# Fitting an antibody to a basic, aromatic surface on a GIY-YIG nuclease

The site on this bacterial GIY-YIG nuclease family protein poses a mixed chemical problem. Its largely helical surface sets arginines and a lysine beside tryptophans, with acidic residues close by. A binder has to cover the nonpolar surface while giving the charged groups either a partner or continued access to water.

Target sequence: MKRPVIYILSNERNTVLYIGVTSNLIQRVYQHKHKTIRGFSAKYNLTKLVYFETFDDMDNAITREKRLKQWHRRWQERLIGEMNPDWRDLYFDII

Starting antibody Fv: VH: QITLKESGPTLVKPTQTLTLTCTFSGFSFSDDFYAISWIRQPPGKALEWLASIDPDGITSNNPSLKSRLTVTKDTSKNQVVLTMTNMDPVDTATYYCARTDHKTASHDAFDVWGQGTLVTVSS VL: DIQMTQSPSSLSTSVGDRVTITCRASQGIYSALAWYQQKPGKAPKLLIYAASSLQSGVASRFSGSGSGTDFTFTISSLQPEDVATYFCQQYISAQPTFGQGTKLEIK

A model of the two together, with the target as the first chain:
Amino acid sequence: MKRPVIYILSNERNTVLYIGVTSNLIQRVYQHKHKTIRGFSAKYNLTKLVYFETFDDMDNAITREKRLKQWHRRWQERLIGEMNPDWRDLYFDII
Amino acid sequence: QITLKESGPTLVKPTQTLTLTCTFSGFSFSDDFYAISWIRQPPGKALEWLASIDPDGITSNNPSLKSRLTVTKDTSKNQVVLTMTNMDPVDTATYYCARTDHKTASHDAFDVWGQGTLVTVSS
Amino acid sequence: DIQMTQSPSSLSTSVGDRVTITCRASQGIYSALAWYQQKPGKAPKLLIYAASSLQSGVASRFSGSGSGTDFTFTISSLQPEDVATYFCQQYISAQPTFGQGTKLEIK
């Protein structure tokens, strides 16, 4: 069953972050990894899935995504670290 | 049990500076996803957000009040302090402190409020 | 900033009646809306967040719906203890704003 999800991608060195929302996390991260999505994430090679959070409703997922984008970077990093303290690529845990 | 309590003067004169303290317990402000906000309510009127501060000391202020507001914290005392300069009778209101928990689904909704303190600005 | 407009400004109804209060945002806020109850002389209490999610410990007769700009708060069967002012708040922006409130009374 596909559910609304917010996700955070990083580059390999974890210096640049991208926050997105999707209804199909596996497919969306695959697209990022294969660079079939143009834009910021492709420009900075943001292919490592470092965080995700599921929702029952797309509007709530979008609300969360908009608020997370307004956080200062340190809060974003702490949120990632609570789920993923080693900043592993979580893609291989969900496929 | 999470509690917040406002303290400070209940009467100030026009042009004076108001200093209010929010003392809280039952949660750690060093948990980085909480913020403490100041919100006021003039008698019979709508709530107005004044300012917020997070555990790192990063603040945001209501732009309509310009630079009249300063919010600081003392983490060791579980306190957040509001300073508001150049008080005027129109600033008469009940002043609340309130908490947000940015980690949960409630986001920036104010999940816990203090009981409030009425501040009257009068000659 | 984002203005929140509530209607009606006051409402008088009977115990057991269904109560409906609306809130309109001046621009889209998705579902970033909360509803509060404020009894006379007391601090506000959070009832609903994310437009429709019931806060823990809040009675099931309270509900919310809507997204975008138009939101509705409902009390399915009014109880005597529900006499209060109810107001909405948006939190899509870093600067939260509140509706002016709806004063609810019992006939």

All structures here are computed, and each change in binding reflects how a predictive model rates the variant's interface, with nothing measured. Residues are numbered sequentially along each chain, without a standard antibody scheme.

In the starting model, heavy-chain Phe33 lies against target Trp71, Arg78, Leu79 and Glu82, while heavy-chain His102 meets target Trp71 and Trp75. Heavy-chain Asp56, Asp108 and Lys103 form salt bridges with target Arg74, Arg67 and Glu82, respectively. The light chain follows the target helix from Asp59 to Arg67. Each mutant is compared with the reference, the best design so far, which is initially the starting Fv.

## The light-chain loops and CDR-H2

With light-chain Tyr30Arg/Ser93Ala, predicted affinity decreases, and the reference stands. Tyr30 rests against target Ile62 and Lys66, and Ser93 has a backbone hydrogen bond with target Arg67. The mutant cannot be placed reliably, so its contacts are unknown. An arginine near target Lys66 could be repelled, but the effects of the two replacements cannot be separated.

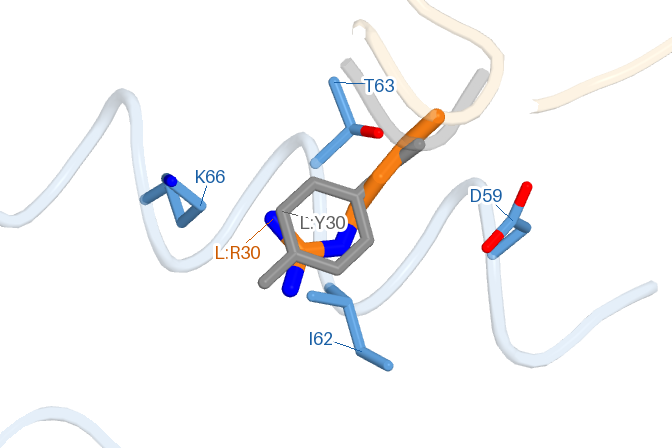
Light-chain Tyr30Arg beside target Asp59, Ile62, Thr63 and Lys66, with the old side chain gray, the new one orange and target residues blue. Only one of the repeated predictions is pictured each time, with dashes for its possible hydrogen bonds; the text follows the consensus of the predictions, so the two can differ.

Heavy-chain Pro55Glu/Ile58Thr also lowers predicted affinity and is set aside. Pro55 only grazes target Trp75, while Ile58 leans on target His72. No dependable binding geometry emerges for the mutant. Threonine offers less nonpolar surface than isoleucine, and removing proline may loosen the loop, so either could contribute.

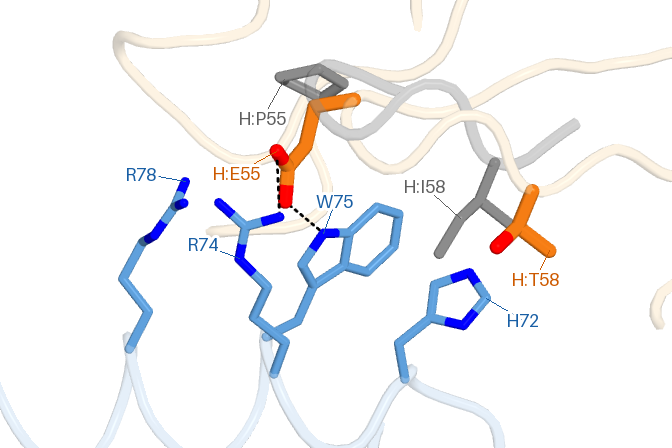
Heavy-chain Pro55Glu/Ile58Thr with target His72, Arg74, Trp75 and Arg78.

## The heavy chain around target Trp75 and Arg78

For heavy-chain Asp32Gly/His107Lys, predicted affinity increases, and this mutant becomes the reference. Asp32 hardly reaches target Arg78, whereas Gly32 forms a backbone hydrogen bond with it. Lys107 gives up the contact that His107 makes with target Arg64 and finds no steady partner. Nearby, however, heavy-chain Lys103 gains a backbone hydrogen bond with that arginine, and heavy-chain Ala105 settles against target Phe55 and Arg64. The benefit may therefore come from how the loops sit, since neither new residue contributes a side-chain contact.

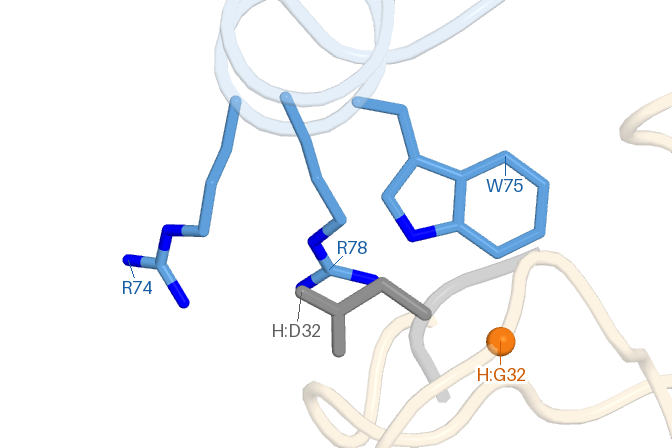
Heavy-chain Asp32Gly with target Arg74, Trp75 and Arg78.

Heavy-chain Ser30Asp/Asp54Ser decreases predicted affinity and is not kept. Position 30 brushes target Arg78 before and after, and Ser54 lies against target Trp75 as Asp54 does. These contacts do not explain the loss.

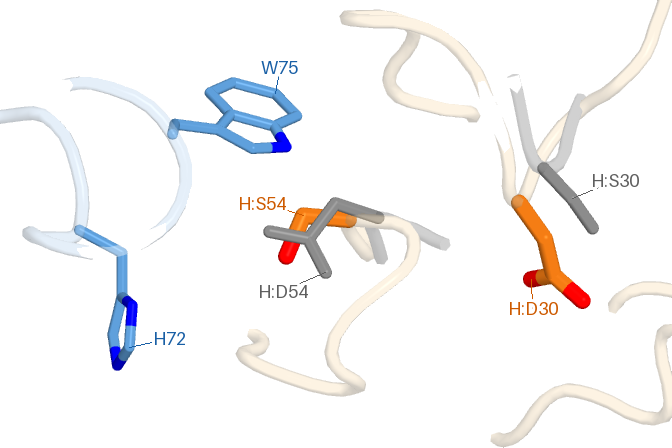
Heavy-chain Ser30Asp/Asp54Ser with target His72 and Trp75.

Heavy-chain Phe33Trp/Asp56Met brings a large decrease in predicted affinity, leaving the reference unchanged. In the reference, Phe33 is surrounded by target Trp71, Trp75, Arg78, Leu79 and Glu82, and Asp56 forms salt bridges with target Arg74 and Arg78. The mutant's placement is uncertain. Tryptophan may be too bulky for the niche, and neutral methionine cannot pair with the arginines' charges.

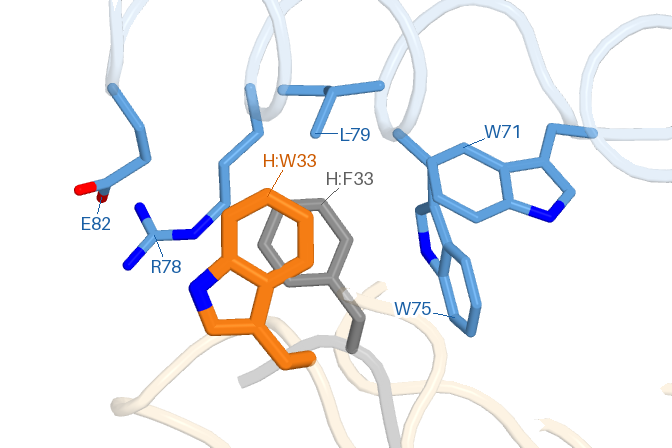
Heavy-chain Phe33Trp among target Trp71, Trp75, Arg78, Leu79 and Glu82.

## The light-chain footprint and the heavy-chain loops

When heavy-chain Gly32Tyr is combined with light-chain Tyr30Gln, predicted affinity falls sharply, and neither is retained. Gly32 supplies the backbone bond to target Arg78, and Tyr30 covers target Asp59, Ile62 and Lys66. There is no trustworthy model of the new contacts. One possibility is that the heavy-chain loop needs a conformation that glycine adopts more easily.

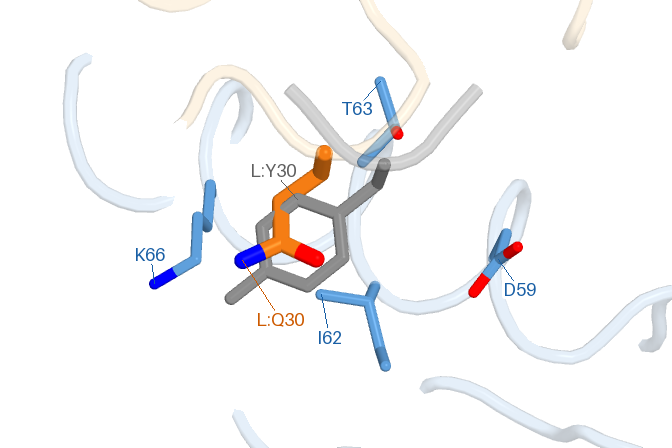
Light-chain Tyr30Gln with target Asp59, Ile62, Thr63 and Lys66.

Heavy-chain Gly32Asp with light-chain Ile92Glu greatly decreases predicted affinity, so the reference holds. This mutant, whose position on the target is unresolved, restores the aspartate that previously made little contact with target Arg78. It also puts a charge where Ile92 lies against target Thr63 and Lys66. A nearby lysine need not favor glutamate, because much of its side chain is hydrocarbon and burying a carboxylate is costly.

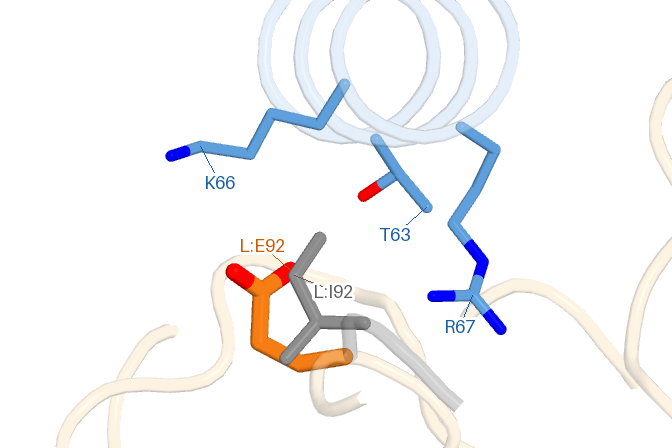
Light-chain Ile92Glu with target Thr63, Lys66 and Arg67.

Light-chain Ser31Arg/Tyr91Gln leaves predicted affinity essentially unchanged and is not carried forward. Ser31 hydrogen-bonds to target Asp59. Arg31 instead lies along target Asp59 and Asn60, hydrogen-bonds to the latter and makes a backbone bond with target Thr63. Position 91 keeps its backbone bond with target Arg67. The added contacts bring no net gain, perhaps because restraining a long, flexible side chain has its own cost.

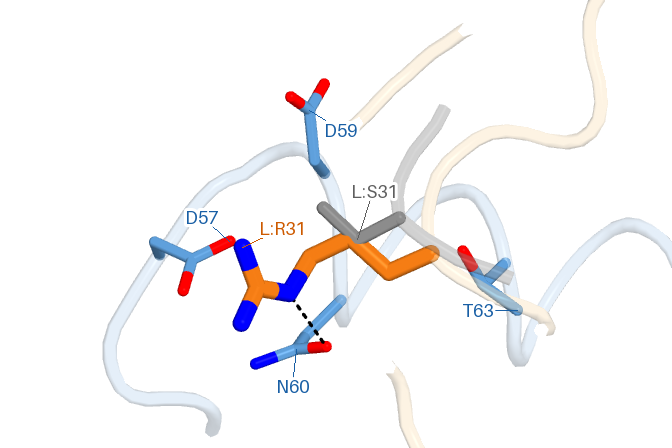
Light-chain Ser31Arg with target Asp57, Asp59, Asn60 and Thr63.

Pairing heavy-chain Asp54Asn with light-chain Tyr30Phe produces a steep drop in predicted affinity, and both are discarded. Asp54 adjoins target Trp75, and Tyr30 meets target Asp59, Ile62 and Lys66, but the mutant yields no reliable complex. Both replacements nearly preserve shape, which suggests that the lost charge, the lost hydroxyl or both matter here.

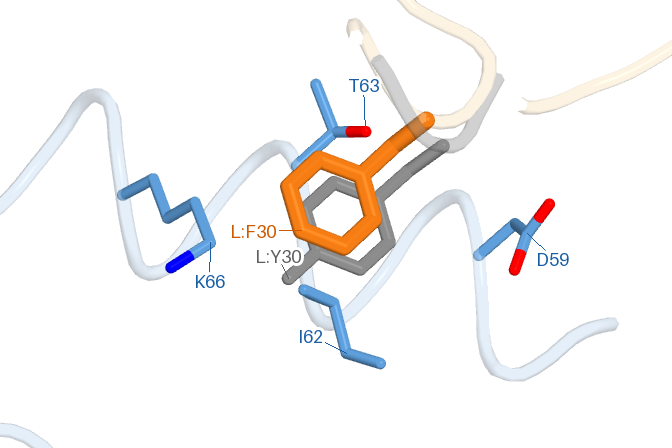
Light-chain Tyr30Phe with target Asp59, Ile62, Thr63 and Lys66.

## The target's aromatic patch

With heavy-chain Asp31Thr/Ile58Phe, predicted affinity increases, and both replacements enter the reference. Asp31 has no steady partner, and Thr31 only skims target Arg78. Phe58 takes over the contact of Ile58 with target His72. A flat ring may cover the histidine better than a branched side chain does, though a contribution from Thr31 cannot be excluded.

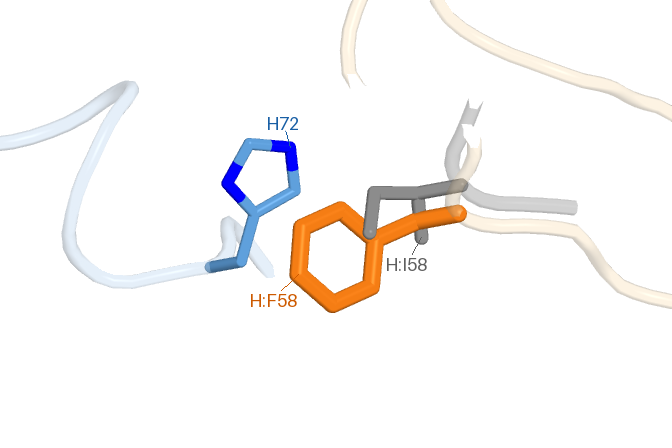
Heavy-chain Ile58Phe beside target His72.

Heavy-chain Phe33Leu/His102Phe strongly decreases predicted affinity and is dropped. Leu33 still reaches target Trp75, Arg78 and Leu79, but loses Trp71 and Glu82. Phe102 preserves the histidine's contacts with both target tryptophans and its backbone bond with target Arg64. Elsewhere, heavy-chain Asp54 gains a hydrogen bond to target Trp75, and heavy-chain Ala105 loses touch with target Arg64. Incomplete filling by leucine is a plausible cause, although the histidine's polarity may also matter.

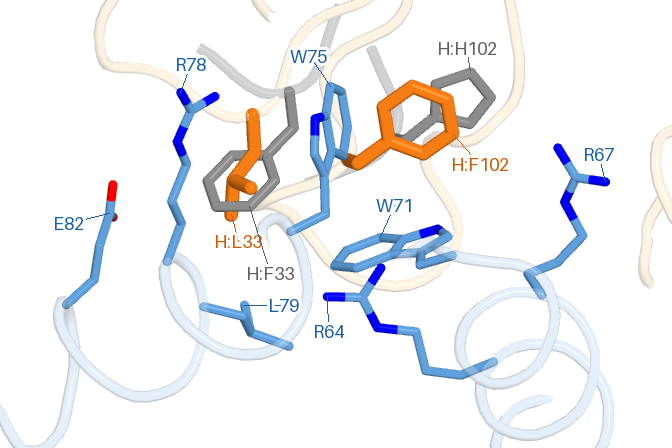
Heavy-chain Phe33Leu/His102Phe with target Arg64, Arg67, Trp71, Trp75, Arg78, Leu79 and Glu82.

For heavy-chain Phe33Tyr/Asp56Ala, the decrease in predicted affinity is again large, and the reference stays. In that reference, Asp56 touches target His72 and Arg74, hydrogen-bonds to Trp75 and pairs with the charges of Arg74 and Arg78. Alanine's side chain can make none of those polar interactions, and tyrosine adds a hydroxyl that may not fit the niche around Phe33. The modelled complex is too uncertain to confirm either explanation.

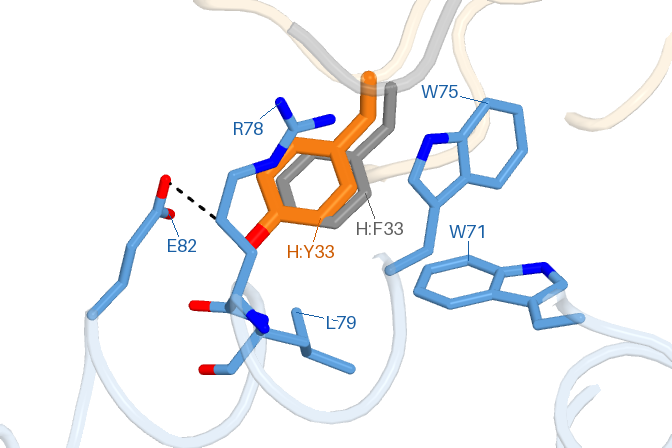
Heavy-chain Phe33Tyr among target Trp71, Trp75, Arg78, Leu79 and Glu82.

## From target Lys66 to Arg78

Light-chain Tyr30Pro/Ala94Asn increases predicted affinity and becomes the reference. Pro30 keeps the tyrosine's contacts with target Ile62 and Lys66 but leaves Asp59. Neighboring light-chain Ser31 now rests against that aspartate, hydrogen-bonds to its backbone and gains a backbone bond with target Thr63. Where Ala94 scarcely meets target Arg67 and Gln70, Asn94 makes a hydrogen bond with the former and a backbone bond with the latter. Proline may shape its loop favorably while asparagine adds polar reach, but their shares are unknown.

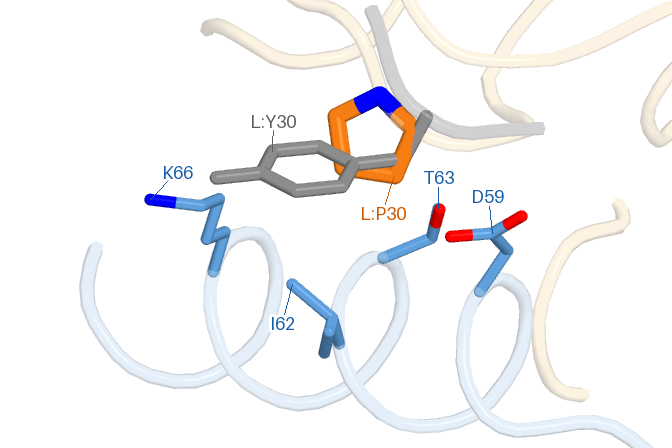
Light-chain Tyr30Pro with target Asp59, Ile62, Thr63 and Lys66.

With heavy-chain Phe33Lys/Asp56Tyr, predicted affinity decreases greatly, and the reference is retained. No credible arrangement is found for the mutant. Lysine would replace a well-surrounded ring with a positive charge near target Arg78, while tyrosine removes the carboxylate that pairs with target Arg74 and Arg78. Together they probably make a poor electrostatic match.

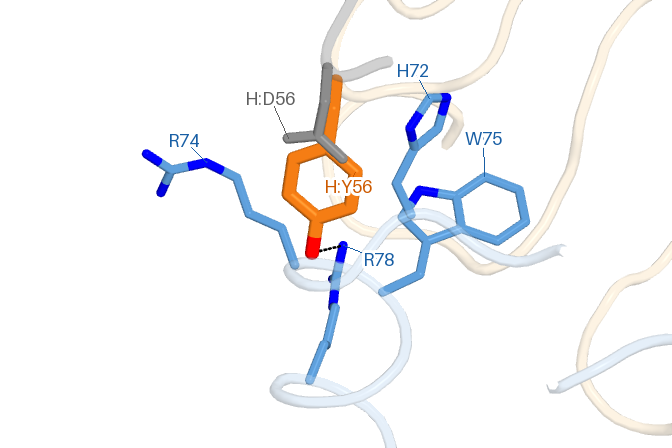
Heavy-chain Asp56Tyr with target His72, Arg74, Trp75 and Arg78.

Heavy-chain Gly32Glu/Asp54His sharply lowers predicted affinity and is not adopted. Glu32 loses the glycine's backbone bond with target Arg78, and His54 stays against target Trp75 but lacks the aspartate's hydrogen bond to target His72. The changes spread: heavy-chain Phe33 and His102 lose contact with target Trp75, although heavy-chain Phe58 gains it, and heavy-chain Asp56 loses its salt bridge to target Arg78. The original small residues may thus help to position their neighbors.

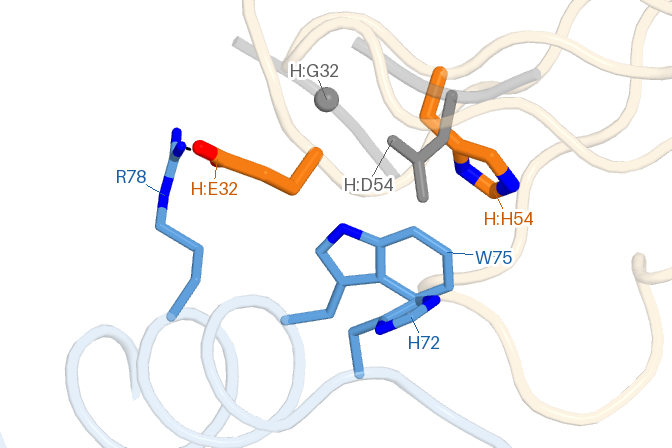
Heavy-chain Gly32Glu/Asp54His with target His72, Trp75 and Arg78.

Combining heavy-chain Asp56Met with light-chain Asn94Asp decreases predicted affinity, so neither is kept. Met56 lies against target Arg74 and Trp75 without the aspartate's salt bridges or hydrogen bond. Asp94 retains the backbone bond with target Gln70 but loses the hydrogen bond to target Arg67, despite its complementary charge. Lost polar interactions on either chain could account for the result.

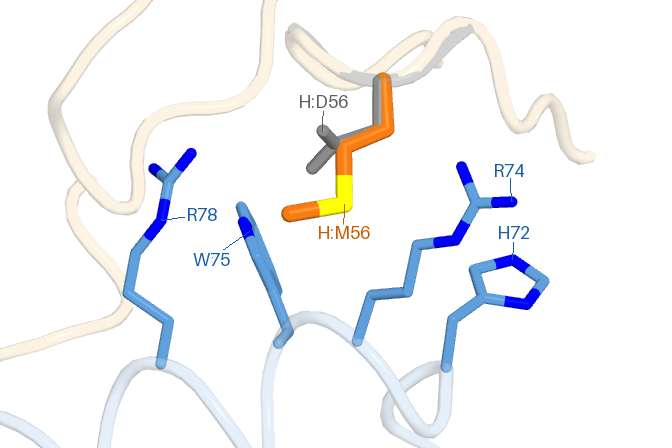
Heavy-chain Asp56Met with target His72, Arg74, Trp75 and Arg78.

## The whole interface

The best design carries heavy-chain Asp31Thr/Asp32Gly/Ile58Phe/His107Lys and light-chain Tyr30Pro/Ala94Asn. Its predicted affinity is far higher than that of the starting Fv, and its interface is modelled with confidence.

Final sequence: VH: QITLKESGPTLVKPTQTLTLTCTFSGFSFSTGFYAISWIRQPPGKALEWLASIDPDGFTSNNPSLKSRLTVTKDTSKNQVVLTMTNMDPVDTATYYCARTDHKTASKDAFDVWGQGTLVTVSS VL: DIQMTQSPSSLSTSVGDRVTITCRASQGIPSALAWYQQKPGKAPKLLIYAASSLQSGVASRFSGSGSGTDFTFTISSLQPEDVATYFCQQYISNQPTFGQGTKLEIK

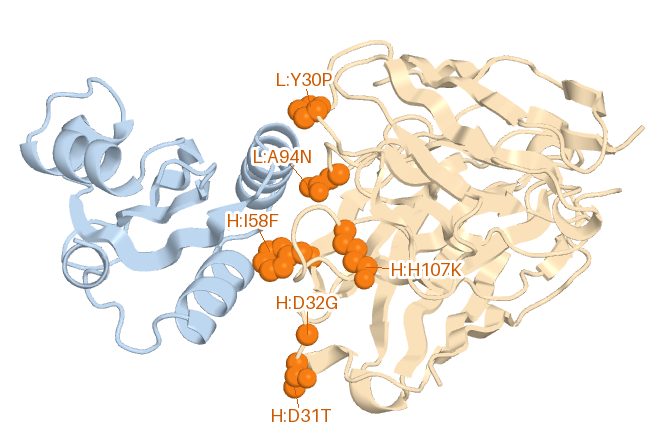
The final complex, with the target pale blue, the binder pale orange and side chains that differ from the start as orange spheres.

Because the replacements come in pairs, preferences at single positions remain inferences. On the heavy chain, the predictions favor phenylalanine at 33 against target Trp71, Trp75 and Leu79, with His102 alongside, and a short acidic side chain at 56 for target Arg74 and Arg78. They also favor glycine at 32, aspartate at 54 and an aromatic ring at 58 beside target His72. Heavy-chain Lys103 and Asp108 supply salt bridges to target Glu82 and Arg67, though neither is varied.

On the light chain, the predictions favor compact, nonpolar Pro30 and Ile92 around target Lys66, with a neutral amide at 94 for target Arg67 and Gln70. They weigh against arginine at light-chain 30 and acids at light-chain 92 or 94. On the heavy chain, they weigh against changing the size or polarity of Phe33, adding a side chain at Gly32, or removing the carboxylate of Asp54 or Asp56.